# Design review: a minibinder for MraZ

The target is MraZ from Euzebya, the transcriptional repressor of the division and cell wall gene cluster.

Target sequence: MWGIVGEQDNIVEDGIELDDEFLGEFHHSVDAKGRLVLPSDHRSLIGKETIHMTLGFDNIMTIHPPADWVKIRASVGEMRRGDRSQRRTARALFSNASKQTLDKQGRITIPPNLREKCGLTKEVVVVGMGEFIEVWPQDRWESEQGEANDLYVNTDETTGMGSL

Starting design: MEDFPLTEREREIARRFVEAGRSERAMLAAARAIFRARLREYRREHGGEGFYDYYFLGYLKFKARVRAFWARLRAEREARQ

Computed backbone of the complex, before any changes:
């Protein structure tokens, strides 16, 4: 299904998927009504399509375009017949899912329960993951990047990163 | 996605966390960042083919392996005290 819809409706399908990918790290904020303006590059890819938002692994919010949501439903269908951890993951994904289109300002409205579960109060980081988008609390994003960089990715031979 | 063996670098990170007395939560946070790097590499190599199976099922397997390895190292350390 992905190829049919994307290839027929997307004139930027030029053999390189750079323009068809959600990329980058963008620092934004959620307003008092739970609205989040998506980065302009991500809005361009979404257009007027209906997206799904839900609770991802470790309570990180995710946003999925329609073609990707179809693939997720297929994969999660198999997880419903799997072990307890797989079934719990499938239940969390579907029970927290909601769908909407972007408003005229390119905003989504994050339901209060999803905001609470994901810890999205004000400052957030919107992260492209190729096929989908993640939305993180800013302090958590910085903390987890620090953990990884100090102990795995960034040695202290340079003084470039260096924090936990 | 049958197996997610930890790399030697990933095993070294787990050893450092145990030696430093870091929590399981801190190690799993680092592991999540490592898996994100694996996810990007998978996507670069395979495009969208199998991406969601890799993401959903692969992460569960990876996290279980990290947790098991960390617990083994903790048990070995405590046995040496």
């Amino acid at each position: 299904m992905w190829g049919i819809v994307g290839e027929q409706d997307n004139i930027v399908e030029d053999g390189i998927e750079l323009d068809d990918e959600f990329l980058g790290e963008f620092h934004h904020s959620v307003d008092a009504k739970g609205r989040l303006v998506l980065p302009s590059d991500h809005r361009s890819l979404i257009g007027k399509e209906t997206i799904h938002m839900t609770l991802g692994f470790d309570n990180i919010m995710t946003i999925h375009p329609p073609a990707d949501w179809v693939k997720i439903r297929a994969s999660v269908g198999e997880m419903r017949r799997g072990d307890r951890s797989q079934r719990r993951t499938a239940r969390a994904l579907f029970s927290n899912a909601s769908k909407q289109t972007l408003d005229k300002q390119g905003r989504i409205t994050i339901p209060p329960n999803l905001r609470e579960k994901c810890g999205l109060t004000k400052e957030v980081v919107v992260v492209g993951m190729g096929e989908f988008i993640e939305v993180w609390p800013q302090d958590r994003w910085e903390s987890e990047q620090g953990e990884a960089n100090d102990l795995y990715v960034n040695t202290d031979e340079t003084t470039g990163m260096g924090s936990l | 996605m049958e197996d997610f063996p930890l790399t030697e670098r990933e095993r070294e990170i787990a050893r450092r966390f145990v030696e430093a007395g870091r929590s399981e939560r801190a190690m799993l946070a680092a592991a999540r960042a490592i898996f994100r790097a694996r996810l990007r590499e998978y996507r670069r190599e395979h495009g969208g083919e199998g991406f969601y199976d890799y993401y959903f099922l692969g992460y569960l397997k990876f996290k279980a392996r990290v947790r098991a390895f960390w617990a083994r190292l903790r048990a070995e350390r405590e046995a040496r005290q």

Every structure and binding change here is a computational prediction, with no measurement to confirm it.

The starting design has 81 residues in three helices. Helix 1 rests I13 and F17 on target L151. Helix 2 offers R32, R36 and R43 to target acids, including D58, E134, E21 and E131. Helix 3 lays aromatics and leucines across target F57, I72, M79, L93 and F132.

Each mutant is built on the template, the best design so far, and compared with it. Residues belong to the binder unless assigned to the target.

## Helix 2 and its neighbors

A26E + R32E + F56W decreases predicted affinity. In the template, A26 grazes target E147, R32 forms salt bridges with target D58 and E144, and F56 sits against target I72, M79 and L93. The mutant has no reliable pose. Acids facing acids could repel, and tryptophan could crowd the hydrophobic patch, but these effects cannot be separated.

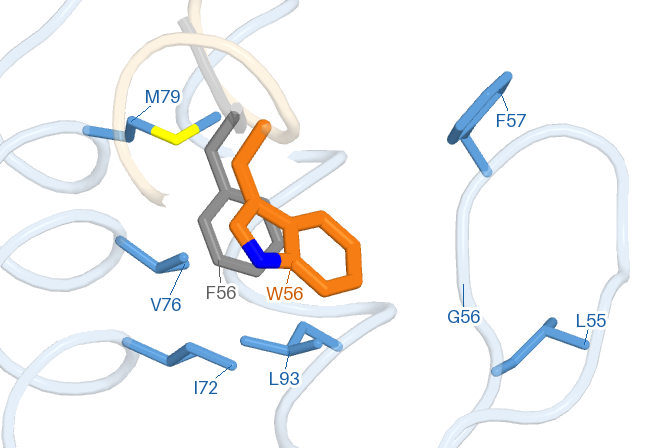
F56→W beside target F57, I72, M79 and L93, with the old side chain gray, the new one orange and target residues blue. In every panel, a dashed line is a polar contact in that particular model; the text counts only contacts that most of the models share.

With A26N alone, predicted affinity is essentially unchanged. Asparagine hydrogen-bonds to target E147, which alanine only brushed. The bond may merely replace bonds to water, and the mutation is not kept.

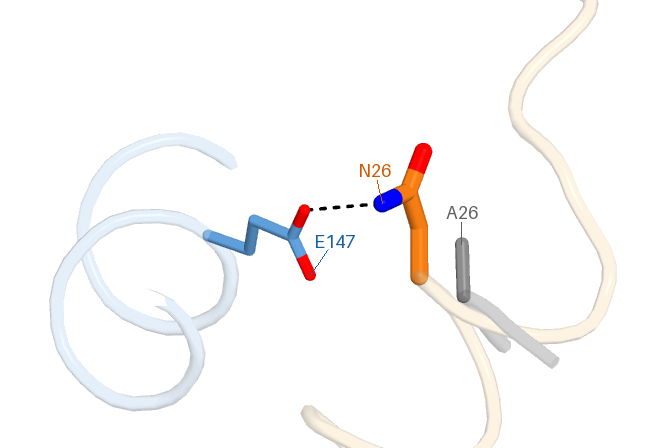
A26→N next to target E147.

Predicted affinity increases with A37R. Alanine has no steady partner, whereas arginine reaches target Y152, its length plausibly letting it lie against the ring. A33 also gains contact with target A148, and Y52 hydrogen-bonds to target H64. This mutant becomes the template.

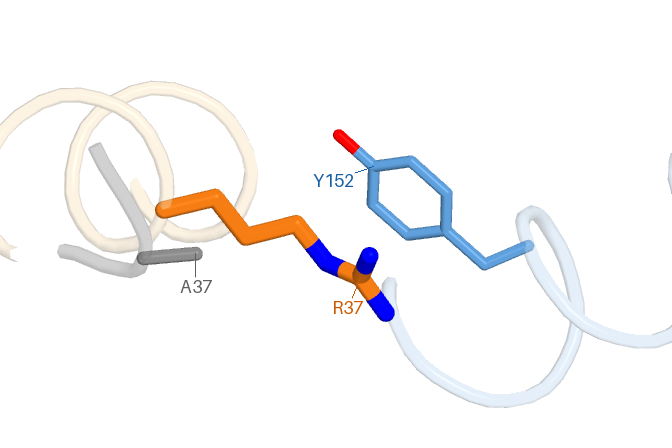
A37→R next to target Y152.

L39I lowers predicted affinity. Leucine leans on target F57, and with isoleucine the complex has no dependable pose. Branching nearer the backbone may suit the helix or the ring less well, though no new contacts are available to show it.

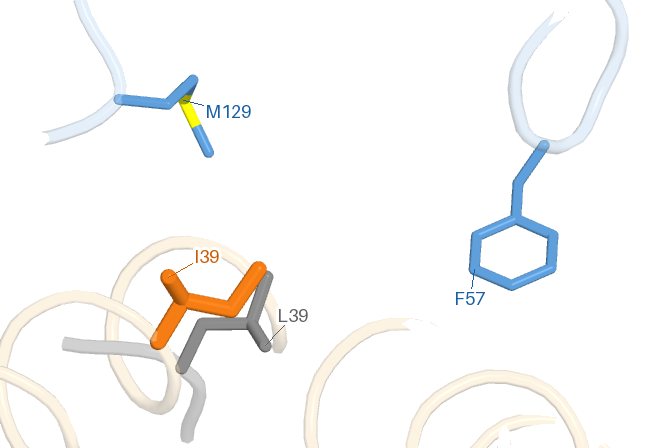
L39→I near target F57 and M129.

## Helices 2 and 3 together

For R32K + R37M + F56L, predicted affinity decreases sharply. The mutations touch the salt bridges to target D58 and E144, the contact with target Y152, and the hydrophobic patch around target M79. No pose emerges with confidence, and no single mutation can be blamed.

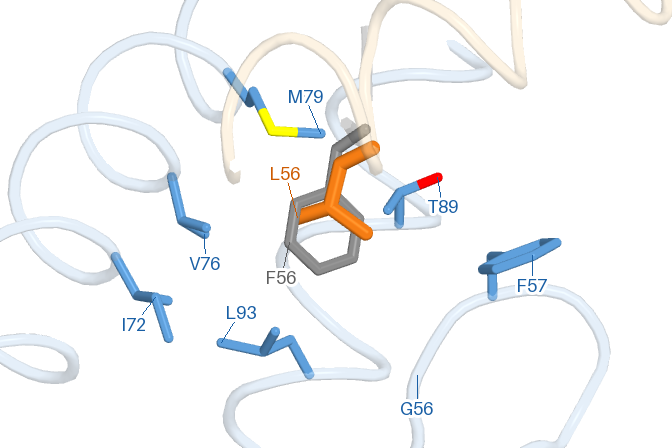
F56→L among target F57, I72, V76, M79, T89 and L93.

F17Y + R37Y + R43N leaves predicted affinity about level. Y17 trades packing on target L151 for a hydrogen bond to target E147. Y37 loses target Y152, while N43 gives up target G130 and only skims target E131. Gains may offset losses, and the template stays.

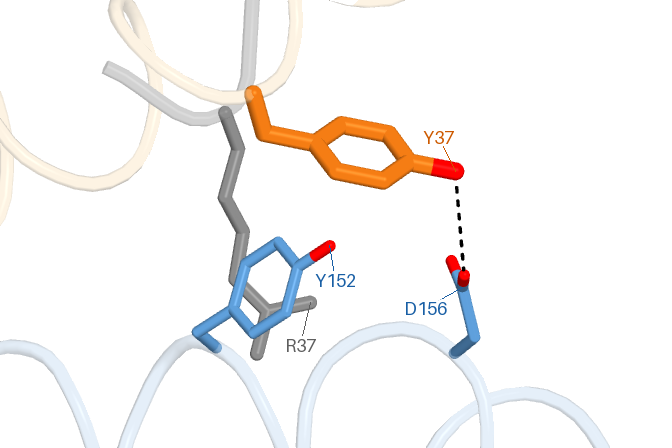
R37→Y near target Y152 and D156.

I34W + F51K + L57N brings a large decrease in predicted affinity. Beforehand, I34 lightly touches target Y152, F51 lies on target F132, and L57 meets target M79 and Q86. The mutant's placement is uncertain. Making hydrophobic contacts polar is a plausible cause, as is the added bulk at 34.

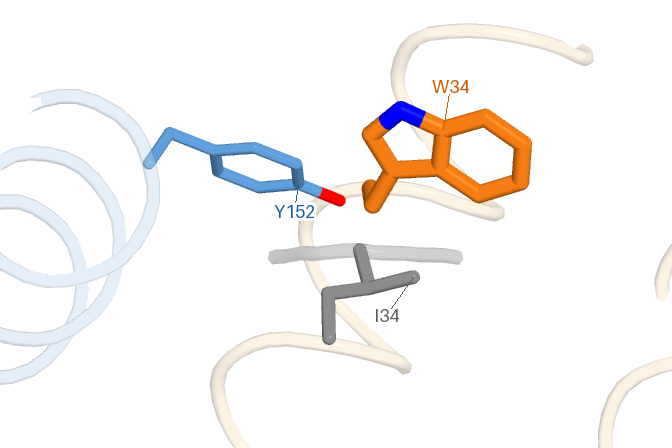
I34→W near target Y152, with the mutant laid onto the earlier design's pose.

## Helix 3 and the loop before it

F56L + L57F + W70Y increases predicted affinity. L56 contacts target F57 and M79, a narrower footprint than phenylalanine's. The binder's new F57 keeps target M79 and Q86 and adds target E78, while position 70 has no steady contact in either form. R43 also gains a salt bridge to target E131.

Moving the ring along the helix may fit this surface better, but no mutation is isolated. F56→L also appeared in a much poorer mutant, so its context seems to matter. All three mutations carry forward.

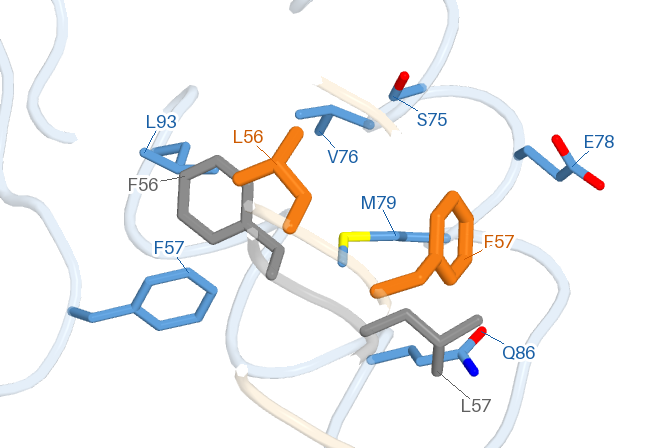
F56→L + L57→F near target F57, E78, M79 and Q86.

Predicted affinity decreases with F51L. Phenylalanine rests on target E131 and F132, whereas leucine makes only glancing contact with target M129 and E131. The pose shifts, and R43 loses its packing against target E21, G130 and E131. The flat ring probably helps seat this end of the binder.

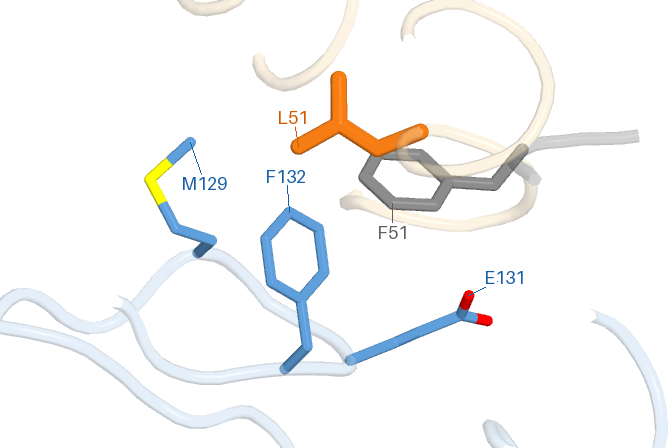
F51→L near target M129, E131 and F132.

G48S raises predicted affinity. The loop glycine scarcely reaches target K71 and E131, but serine donates a hydrogen bond to that glutamate. A small hydroxyl seems to suit the space and may also steady the loop. S48 joins the template.

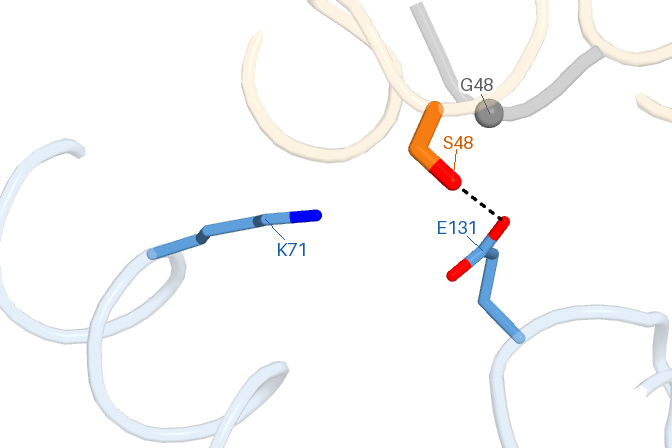
G48→S near target K71 and E131.

## The arginines and the outer positions

Under R43T, predicted affinity decreases. Arginine forms salt bridges with target E21 and E131, while threonine has no lasting contact. S48 also loses its hydrogen bond. Length and positive charge appear useful here, although the earlier mutant containing N43 held level, with other mutations and before R43 had regained these bridges.

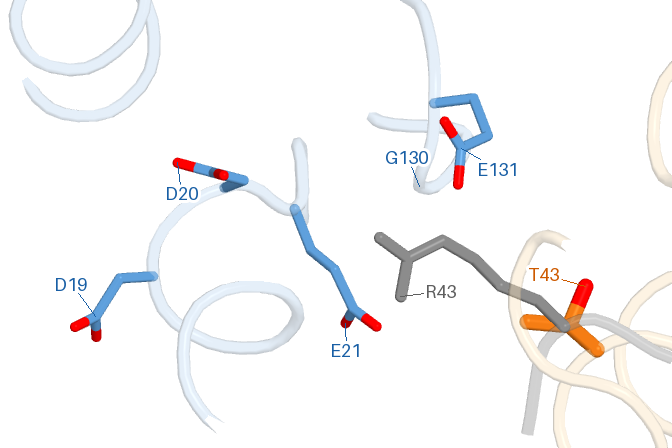
R43→T near target D20, E21, G130 and E131.

R9E + A30M + R36Y also decreases predicted affinity. E9 loses arginine's light contacts with target T155, D156 and T158. M30 reaches target A148 and L151, where alanine had no steady partner. Y36 stays on target M129 but turns the salt bridge with target E134 into a hydrogen bond. Losing positive charge near acids may outweigh the added packing, though the mutations are not separated.

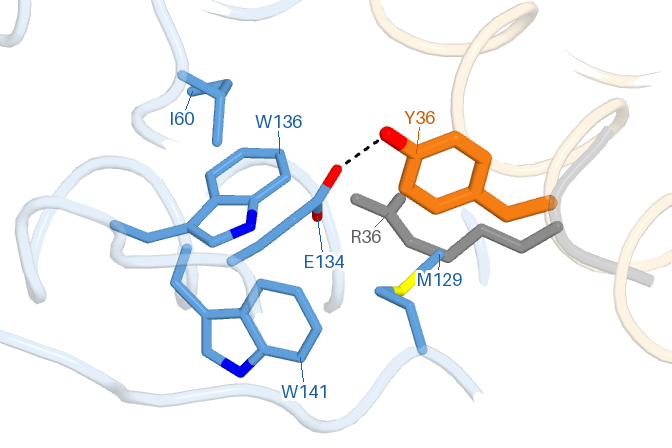
R36→Y near target M129, E134, W136 and W141.

A71R makes no appreciable difference to predicted affinity. Neither side chain holds a contact with the target, so extra positive charge here seems to offer little. The template keeps alanine.

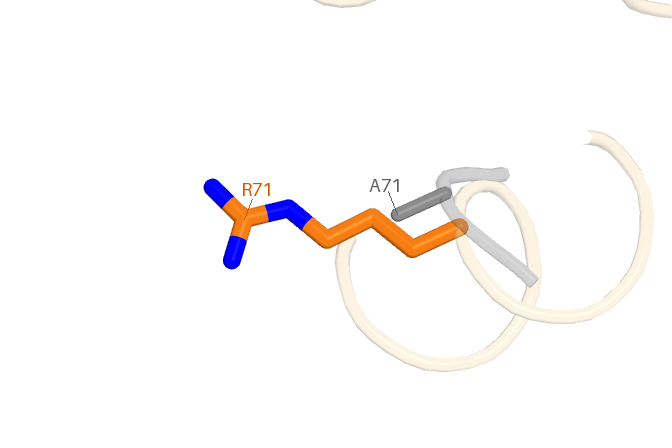
A71→R, with no target residue close enough to be drawn.

## Helix 3 and the flanking acidic loops

Predicted affinity falls steeply with L60F. Leucine fits against target F57 and Q86, whereas phenylalanine meets target S85 instead. Farther away, R43 and F51 lose packing on target E131, and Y52 loses its hydrogen bond to target H64. The ring may be too large for leucine's place, disturbing the whole helix.

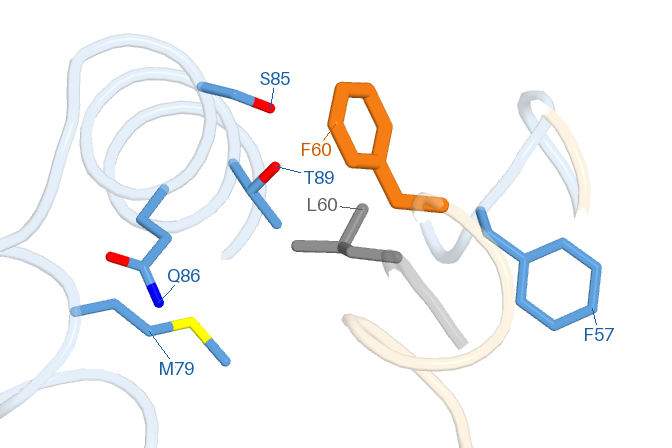
L60→F near target F57, S85 and Q86.

S48G + L56F + F57L causes a large decrease in predicted affinity. These reversions remove the loop's hydrogen bond to target E131, move position 56 from target F57 and M79 to target I72, T89 and L93, and cost position 57 its contact with target E78. Y70 remains, so it alone does not sustain the earlier gains. The result fits the value of S48 and the L56/F57 pair without dividing the credit.

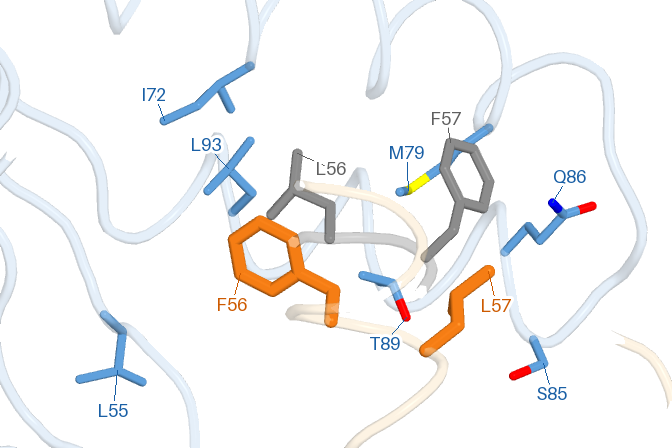
L56→F + F57→L near target I72, M79, Q86, T89 and L93.

With S48W, predicted affinity decreases greatly. Tryptophan replaces serine's bond to target E131 with one to target E21 and presses against target M129 and G130. The pose shifts, and R43 and F51 lose packing on target E131. The new contacts apparently come at the cost of displacing their neighbors.

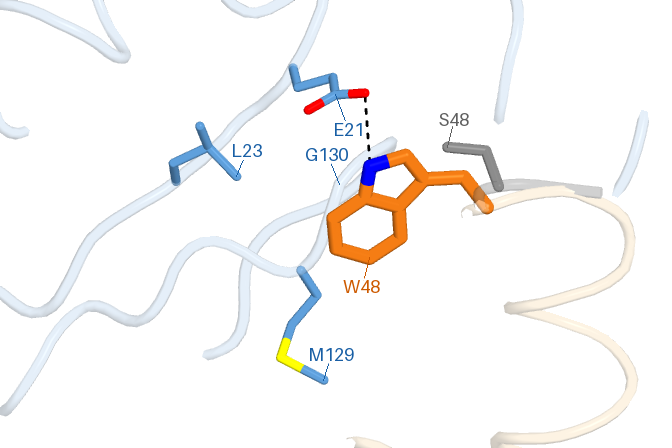
S48→W near target E21, L23, M129 and G130, with the old binder laid onto the new pose.

R40L increases predicted affinity. Arginine hydrogen-bonds to the backbone of target L164, at the chain's end, whereas leucine settles on target M129. R32 takes over the salt bridge to target E134 from R36, releases target E144 and no longer sits near the like charge of target R140. R36 gains packing on target V127. Covering methionine with a nonpolar side chain may help, as may the rearranged arginines. The mutation is kept.

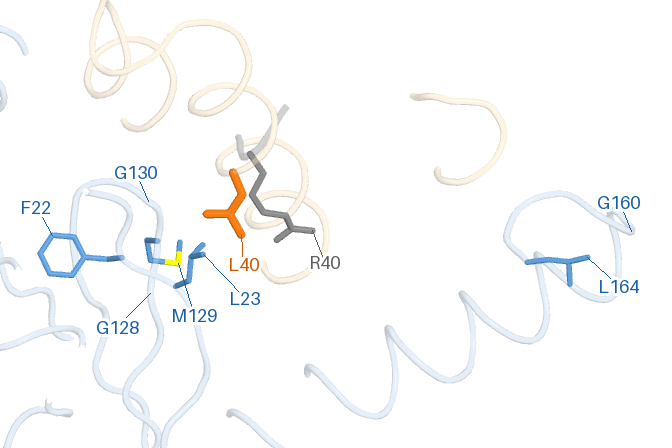
R40→L near target L23, M129 and L164.

## The complete interface

The best design carries A37R + R40L + G48S + F56L + L57F + W70Y. Its predicted affinity is far higher than the starting design's, and its interface is modelled with confidence.

Final design: MEDFPLTEREREIARRFVEAGRSERAMLAAARAIFRRRLLEYRREHGSEGFYDYYLFGYLKFKARVRAFYARLRAEREARQ

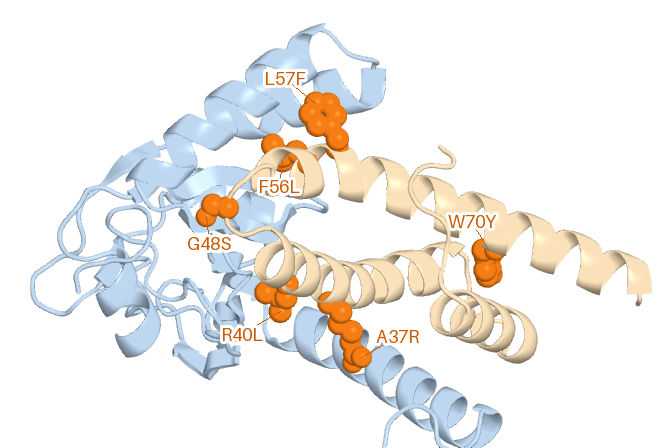
The final complex, with the target pale blue, the binder pale orange and side chains that differ from the start as orange spheres.

## What this target wants

The predictions favor closely sized hydrophobic side chains along helix 3: phenylalanine at 51 against target F132, leucine at 60 against target F57 and Q86, and L56 paired with F57 over target M79. On helix 2 they favor leucine at 39, leucine at 40 against target M129, and arginine at 37 against target Y152. Y52, Y55 and Y59 also line the modelled interface but were never varied.

Around this core, the predictions favor polar groups with specific partners: R43 for target D20, E21 and E131, and a small hydrogen-bond donor, S48, for target E131. R32 and R36 pair with target D58, E134 and E25, though the evidence for keeping them comes only from combined mutations.

They disfavor bulky rings at 48 and 60, leucine at 51, isoleucine at 39 and threonine at 43, and suggest caution with acids facing the target's acidic patches. A peripheral hydrogen bond at 26 or an unpaired charge at 71 brings no predicted gain.